# Interface mutations in a minibinder against a SlyX homolog

The starting design is a 64-residue minibinder whose two helices, joined by a glycine-rich loop, lie along a helical stretch of its target, the Protein SlyX homolog from Idiomarinaceae.

Target sequence: MTDFPAESPQNNSYSVLEQRIVDLESQLAFQEDTISELNKLVTAQSQELHRIQKHLVLVAERLQQIPESQDQAAGDERPPHY

Starting design: SREILRILDSLAQAIAKLKSDLQELKRIAEAGGGGGAGTIRAINDQLQWTDELADFVRELQALA

Predicted starting complex, target first:
Amino acid sequence: MTDFPAESPQNNSYSVLEQRIVDLESQLAFQEDTISELNKLVTAQSQELHRIQKHLVLVAERLQQIPESQDQAAGDERPPHY
Amino acid sequence: SREILRILDSLAQAIAKLKSDLQELKRIAEAGGGGGAGTIRAINDQLQWTDELADFVRELQALA
Repeated sequence: MTDFPAESPQNNSYSVLEQRIVDLESQLAFQEDTISELNKLVTAQSQELHRIQKHLVLVAERLQQIPESQDQAAGDERPPHY
Repeated sequence: SREILRILDSLAQAIAKLKSDLQELKRIAEAGGGGGAGTIRAINDQLQWTDELADFVRELQALA
């Protein structure tokens, strides 16, 4: 994997080191992108958790306002008893 | 009420999905793709929070 001079071992010593450095820099850039994406995803998950918590608080408030007699409705549909 | 139970079931499903996603993110971070201990600590804190919310949903389901 030679940039332009492919033949002389002396010329290729620095070229091989430069290619190795470029490869390492590419790996570091990939790792930085991965870390950035992980942080974005963790932040998005935190936002969803906050939203869910707000909804749960609202549900809890509604349950304190609902009379216990309405909890007697069992089943997915109203039973066919009147 | 049936509407409250439907809302709680929807929230429980959302919590379970978030937990699954966080566990996957933790795997990726531990495999050397992460930003180290700080990212893993944040994921672990959110996993604990997810478990607390799941417990809260179950408590509300029992009251509804």

The binder's first helix lays a row of leucines and isoleucines against the target, from binder Ile4 at target Leu63 to binder Ile28 at target Leu38. The second helix runs back alongside it, from binder Ile43 at target Val42 to binder Leu60 at target Ala60 and Leu63. All structures and effects on binding described here are computed, not measured. Each candidate is made from and compared with the working design, the best one up to that point.

## 1. L63K

L63K is expected to leave binding about the same. Binder Leu63, at the end of the second helix, only grazes target Leu63, and lysine does likewise. So peripheral a site can probably leave a charge in solvent. The starting design remains the working design.

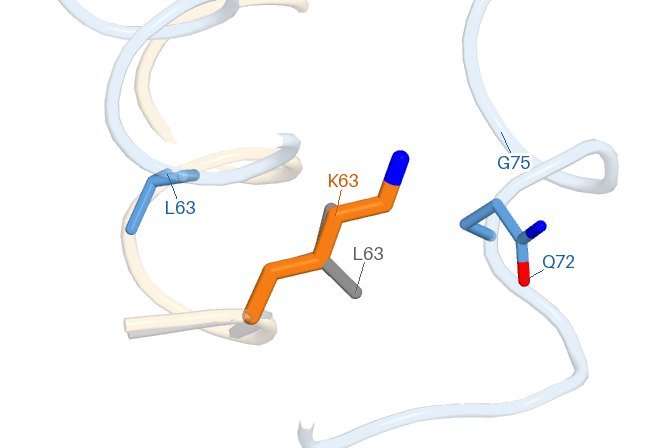
Binder L63K near target Leu63, Gln72 and Gly75, with the old binder overlaid on the new pose; the old side chain is gray, the new one orange and target residues blue. The close-ups each come from a single predicted structure, whose polar contacts are dashed; the text counts only contacts that most of the models share.

## 2. I15V

Little change is expected from I15V, in the first helix. Valine is one carbon smaller than isoleucine but has the same branching near the backbone, and it still rests against target Ile52. The working design keeps Ile15.

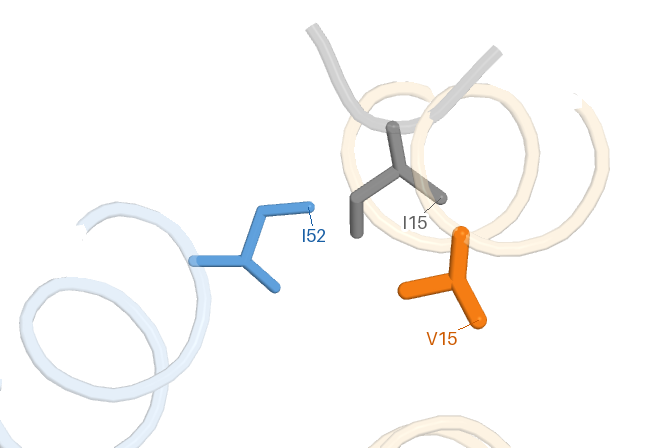
Binder I15V beside target Ile52.

## 3. L8V

The mutation L8V is predicted to be neutral. Binder Leu8 sits against target Val59, which the shorter valine hardly reaches. Further along the first helix, binder Leu18 gains a contact with target Gln45, possibly offsetting the loss. The mutation is not kept.

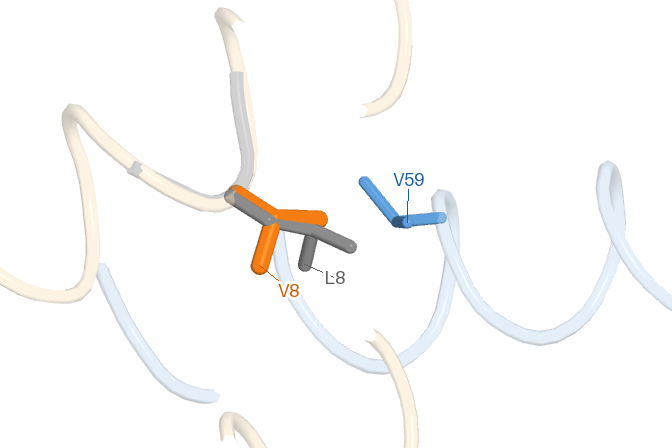
Binder L8V near target Val59, with the old binder overlaid on the new pose.

## 4. I4M and A64V

Together, I4M and A64V are expected to make little difference. Binder Ile4 contacts target Leu63, while the longer methionine also reaches Val59 and Arg62. At the binder's C terminus, valine settles against target Leu63, which alanine only brushes. Added contact near the binder's ends appears to be worth little, and neither mutation is retained.

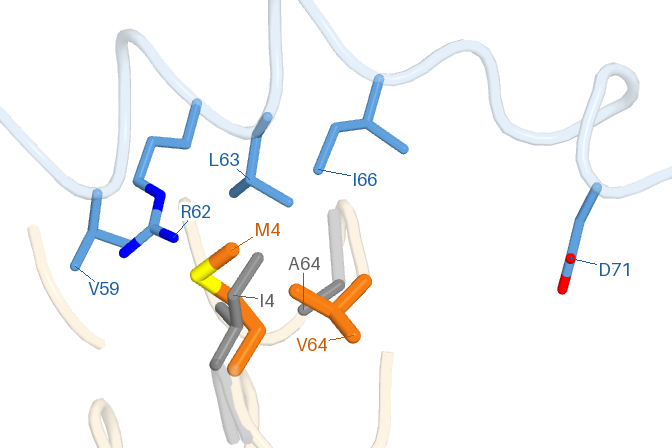
Binder I4M and A64V with target Val59, Arg62, Leu63, Ile66 and Asp71.

## 5. G32I

G32I is expected to help. Binder Gly32, at the end of the first helix, has no side chain and makes no lasting contact with the target. Isoleucine reaches target Gln31, Thr34 and Ile35, and elsewhere binder Trp49 gains a hydrogen bond to target Gln53. The benefit plausibly comes from extending the interface over surface that glycine leaves uncovered. This candidate becomes the working design.

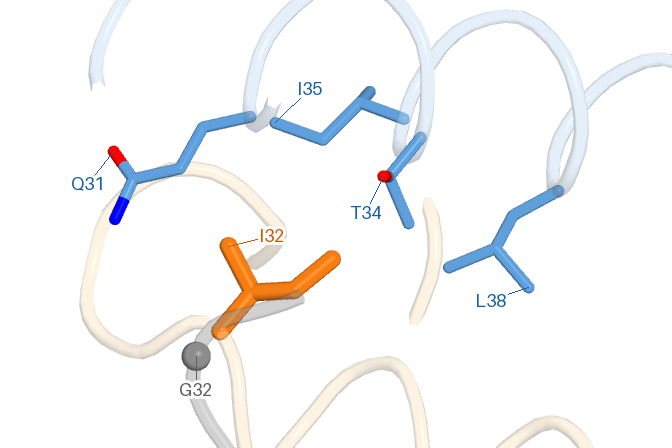
Binder G32I with target Gln31, Thr34, Ile35 and Leu38, the old binder overlaid on the new pose.

## 6. L18F

Midway along the first helix, L18F is expected to hurt. Binder Leu18 lies against target Glu48 and Leu49. Phenylalanine keeps both and adds target Gln45, but the hydrogen bond from binder Trp49 to target Gln53 disappears. A large nonpolar ring may suit this partly polar patch poorly and shift the binder. The mutation is set aside.

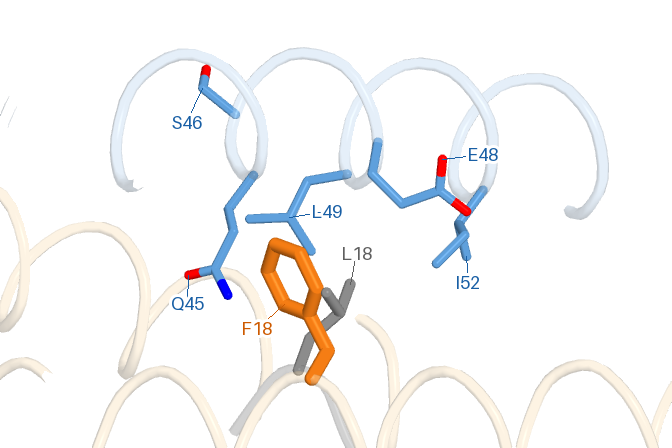
Binder L18F among target Gln45, Ser46, Glu48, Leu49 and Ile52.

## 7. I15M and L63W

The combination of I15M and L63W is expected to hurt binding. Binder Met15 meets target Ile52 as isoleucine does, and binder Trp63 makes fuller contact with target Leu63 than leucine does. However, the second helix loses the Trp49 hydrogen bond, and its Leu53 and Leu60 part from target Leu49 and Val59, respectively. The cost cannot be assigned to either mutation alone, and both are dropped.

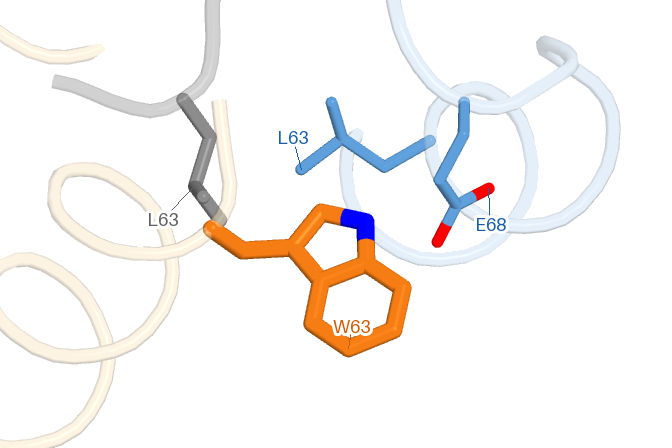
Binder L63W near target Leu63 and Glu68.

## 8. T50L

T50L, in the second helix, is expected to hurt. Leucine presses against target Leu49, which binder Thr50 scarcely reaches. Meanwhile, binder Leu53 loses that same partner, binder Leu60 loses target Leu56, and binder Trp49 no longer bonds to target Gln53. The new leucine may make its contact by displacing its neighbours. The working design keeps Thr50.

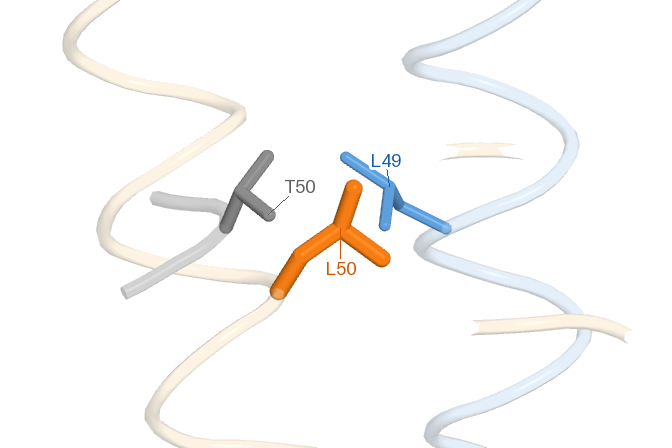
Binder T50L beside target Leu49.

## 9. L11M and I28Q

No clear change is expected when L11M is paired with I28Q. Methionine preserves the contacts of binder Leu11 with target Ile52, His55 and Leu56. Glutamine, though polar, still lies against target Leu38, presumably through its methylene groups. Binder Leu60 loses contact with target Leu56 at no evident net cost. Neither mutation is carried forward.

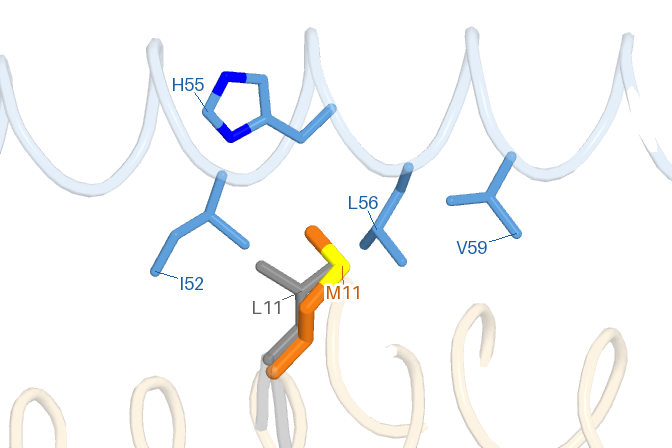
Binder L11M with target Ile52, His55, Leu56 and Val59.

## 10. I43E

I43E is expected to hurt severely. Binder Ile43, early in the second helix, rests on target Val42. With glutamate there, the prediction cannot place the binder reliably, so no new contacts can be described. A likely cause is the cost of burying a charge against a nonpolar side chain. The binder retains Ile43.

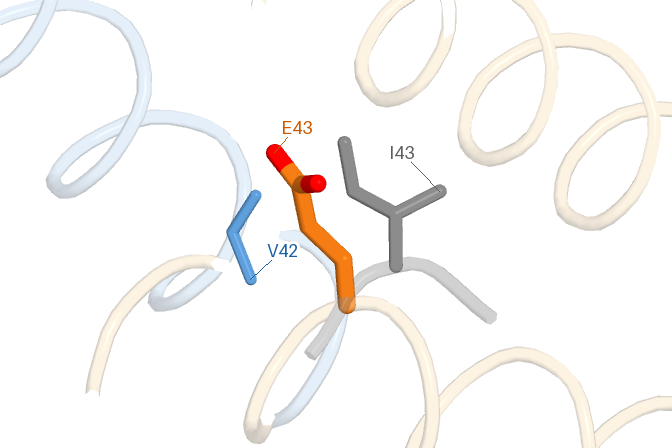
Binder I43E with target Val42.

## 11. L18S

L18S is expected to help greatly. Serine gives up the packing of binder Leu18 against target Glu48 and Leu49 and instead forms a hydrogen bond to target Gln45. Around it, binder Ala14, Gln46 and Thr50 gain contacts with target Ile52, Gln45 and Leu49, respectively. A small polar residue seems both to satisfy the glutamine's amide and to let the two binder helices settle closer to the target. The working design now carries G32I and L18S.

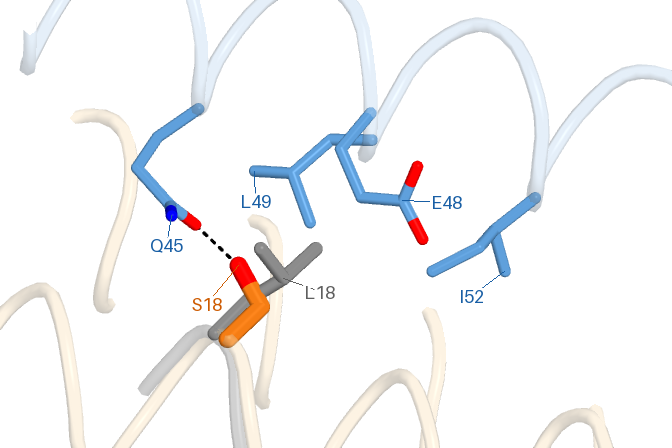
Binder L18S among target Gln45, Glu48, Leu49 and Ile52.

## 12. T50I

With T50I, predicted binding is essentially unchanged. Binder Thr50 already contacts target Leu49 in this working design, and isoleucine does the same. Its threonine-like branching may fit better than the leucine of candidate 8, although binder position 18 also differs between the two. The mutation is not adopted.

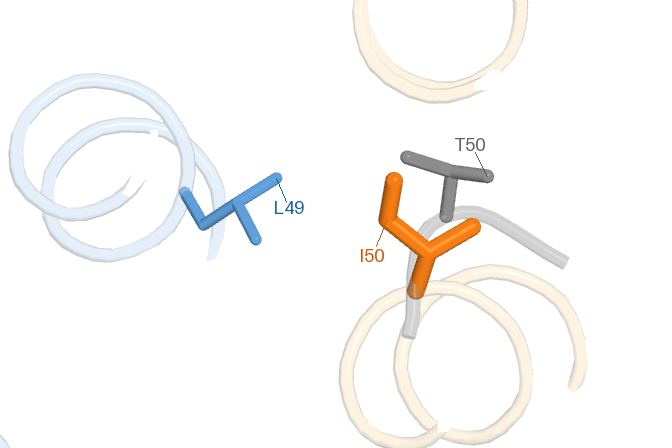
Binder T50I beside target Leu49.

## 13. L11H

L11H is expected neither to help nor to hurt. Histidine keeps the leucine's contacts with target Ile52, His55 and Leu56 and adds a hydrogen bond to His55. Losses elsewhere may cancel this gain, as binder Gln46, Leu53 and Ala64 separate from target Gln45, Leu56 and Leu63, respectively. The working design is unchanged.

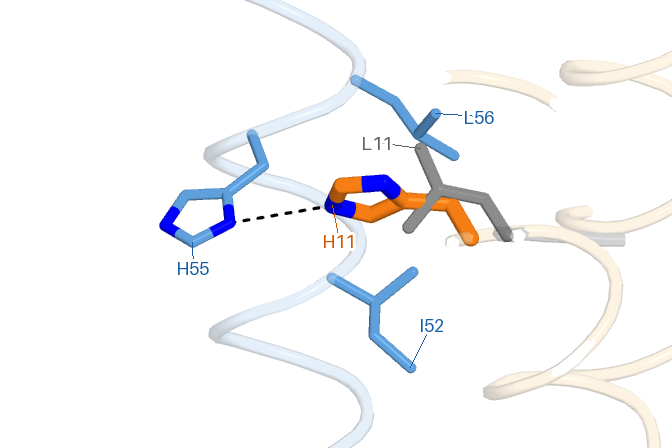
Binder L11H with target Ile52, His55 and Leu56.

## 14. S18H

The mutation S18H is expected to hurt. Like serine, histidine forms a hydrogen bond to target Gln45, and it also lies against that residue, Glu48 and Leu49. Yet binder Ala14 loses target Ile52, and binder Gln46 loses its packing with target Gln45 and Leu49. Taken with the leucine and phenylalanine results, this suggests that small size matters here and that a hydrogen bond alone is not enough. Binder Ser18 stays.

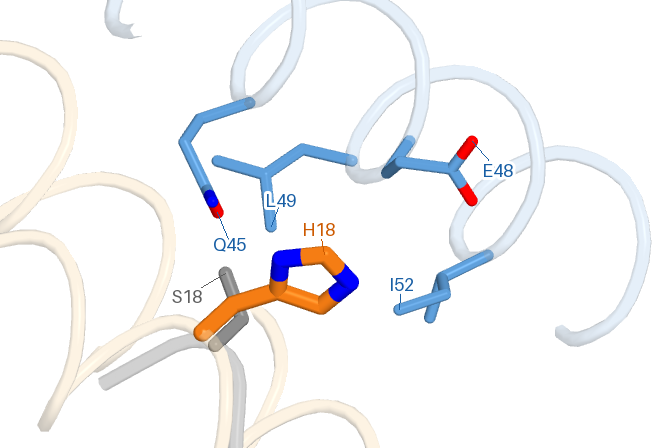
Binder S18H among target Gln45, Glu48, Leu49 and Ile52.

## 15. D21H

D21H has no appreciable predicted effect. Aspartate and histidine at this first-helix position both only skim target Gln45, which may be why removing the charge matters little. Binder Gln46 also loses its contact with that glutamine. The working design keeps Asp21.

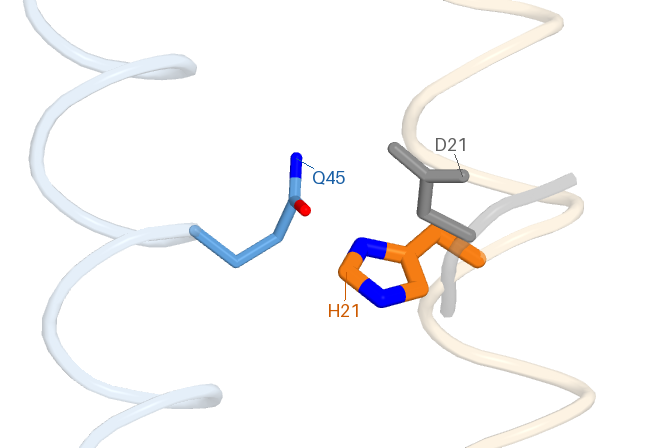
Binder D21H near target Gln45.

## 16. L25Y and G36A

Made together, L25Y and G36A are expected to help. Binder Leu25 contacts only target Leu41, whereas the broader tyrosine spans target Leu38, Leu41 and Gln45. In the binder's loop, alanine sets a methyl group against target Ile35, which glycine hardly meets. Binder Asp21 also gains a hydrogen bond to target Gln45. Both mutations cover more nonpolar surface, a plausible source of the benefit, but their shares cannot be separated. Both enter the working design.

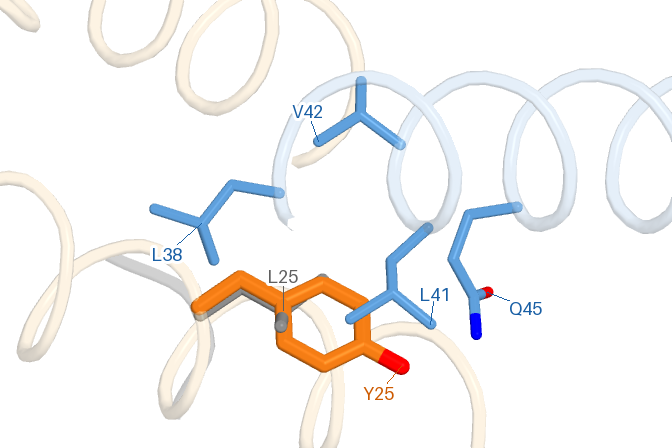
Binder L25Y with target Leu38, Leu41, Val42 and Gln45.

## 17. I43W

I43W is expected to hurt binding. Tryptophan keeps the isoleucine's contact with target Val42, reaches target Leu38 and Asn39, and forms a hydrogen bond to Asn39. Binder Leu22 also gains target Val42. However, binder Ser18 trades its hydrogen bond to target Gln45 for packing and a backbone-mediated bond, binder Asp21 loses its bond to the same residue, and binder Ala14 leaves target Ile52. The bulky ring probably disturbs the fit of the first helix, and the mutation is not kept.

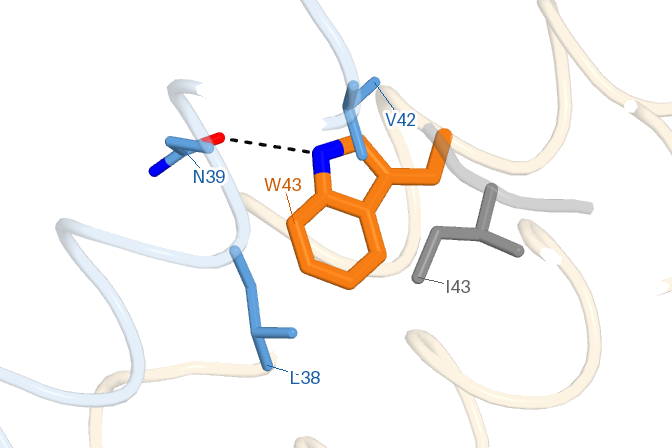
Binder I43W with target Leu38, Asn39 and Val42.

## 18. I7L and Q46R

The pair I7L and Q46R is expected to leave binding much as it is. Binder Leu7 rests on target Val59, which isoleucine only grazes. Binder Gln46 forms hydrogen bonds with target Val42 and Ser46 and lies against target Gln45, Ser46 and Leu49, while arginine retains just a bond to Ser46 and the Leu49 contact. A gain at one site may balance a loss at the other. Neither mutation is adopted.

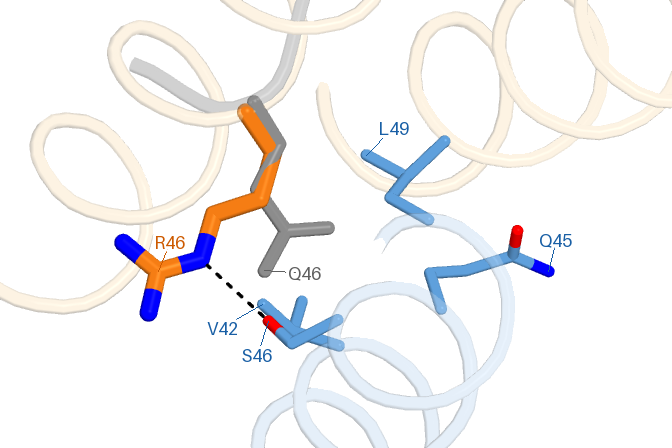
Binder Q46R with target Val42, Gln45, Ser46 and Leu49.

## The final design

The best design overall is candidate 16, which carries L18S, L25Y, G32I and G36A. It is predicted to bind far better than the starting design, and its interface is modelled with confidence.

Final sequence: SREILRILDSLAQAIAKSKSDLQEYKRIAEAIGGGAAGTIRAINDQLQWTDELADFVRELQALA

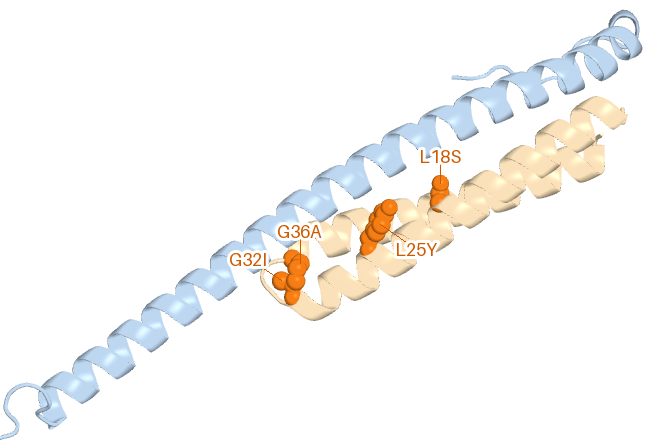
The final complex, with the target pale blue, the binder pale orange and the side chains introduced by L18S, L25Y, G32I and G36A as orange spheres.

## What this target wants from a binder

The predictions favor a long, mostly nonpolar face that follows the target helix from Gln31 to Leu63. On the binder, Leu11, Ala14 and Ile15 gather around target Ile52, Ile43 covers target Val42, and Trp49, Leu53, Phe56, Val57 and Leu60 line the target from Leu49 onward. Extending this face toward target Ile35 and Leu38 is favored, through isoleucine at binder position 32 and the pairing of Tyr25 with Ala36.

Target Gln45 interrupts the nonpolar surface, and there the predictions favor a small hydrogen-bonding residue, serine, at binder position 18, with binder Asp21 and Gln46 close by. The substitutions tried at binder positions 4, 8, 11, 28 and 64 are tolerated, some only tested in pairs, but bring no predicted gain.

The predictions argue against bulky side chains at binder position 18, tryptophan and especially glutamate at position 43, and leucine at position 50, at least alongside binder Leu18. A larger side chain that adds contacts of its own is generally not favored when it costs packing or hydrogen bonds elsewhere along the helices.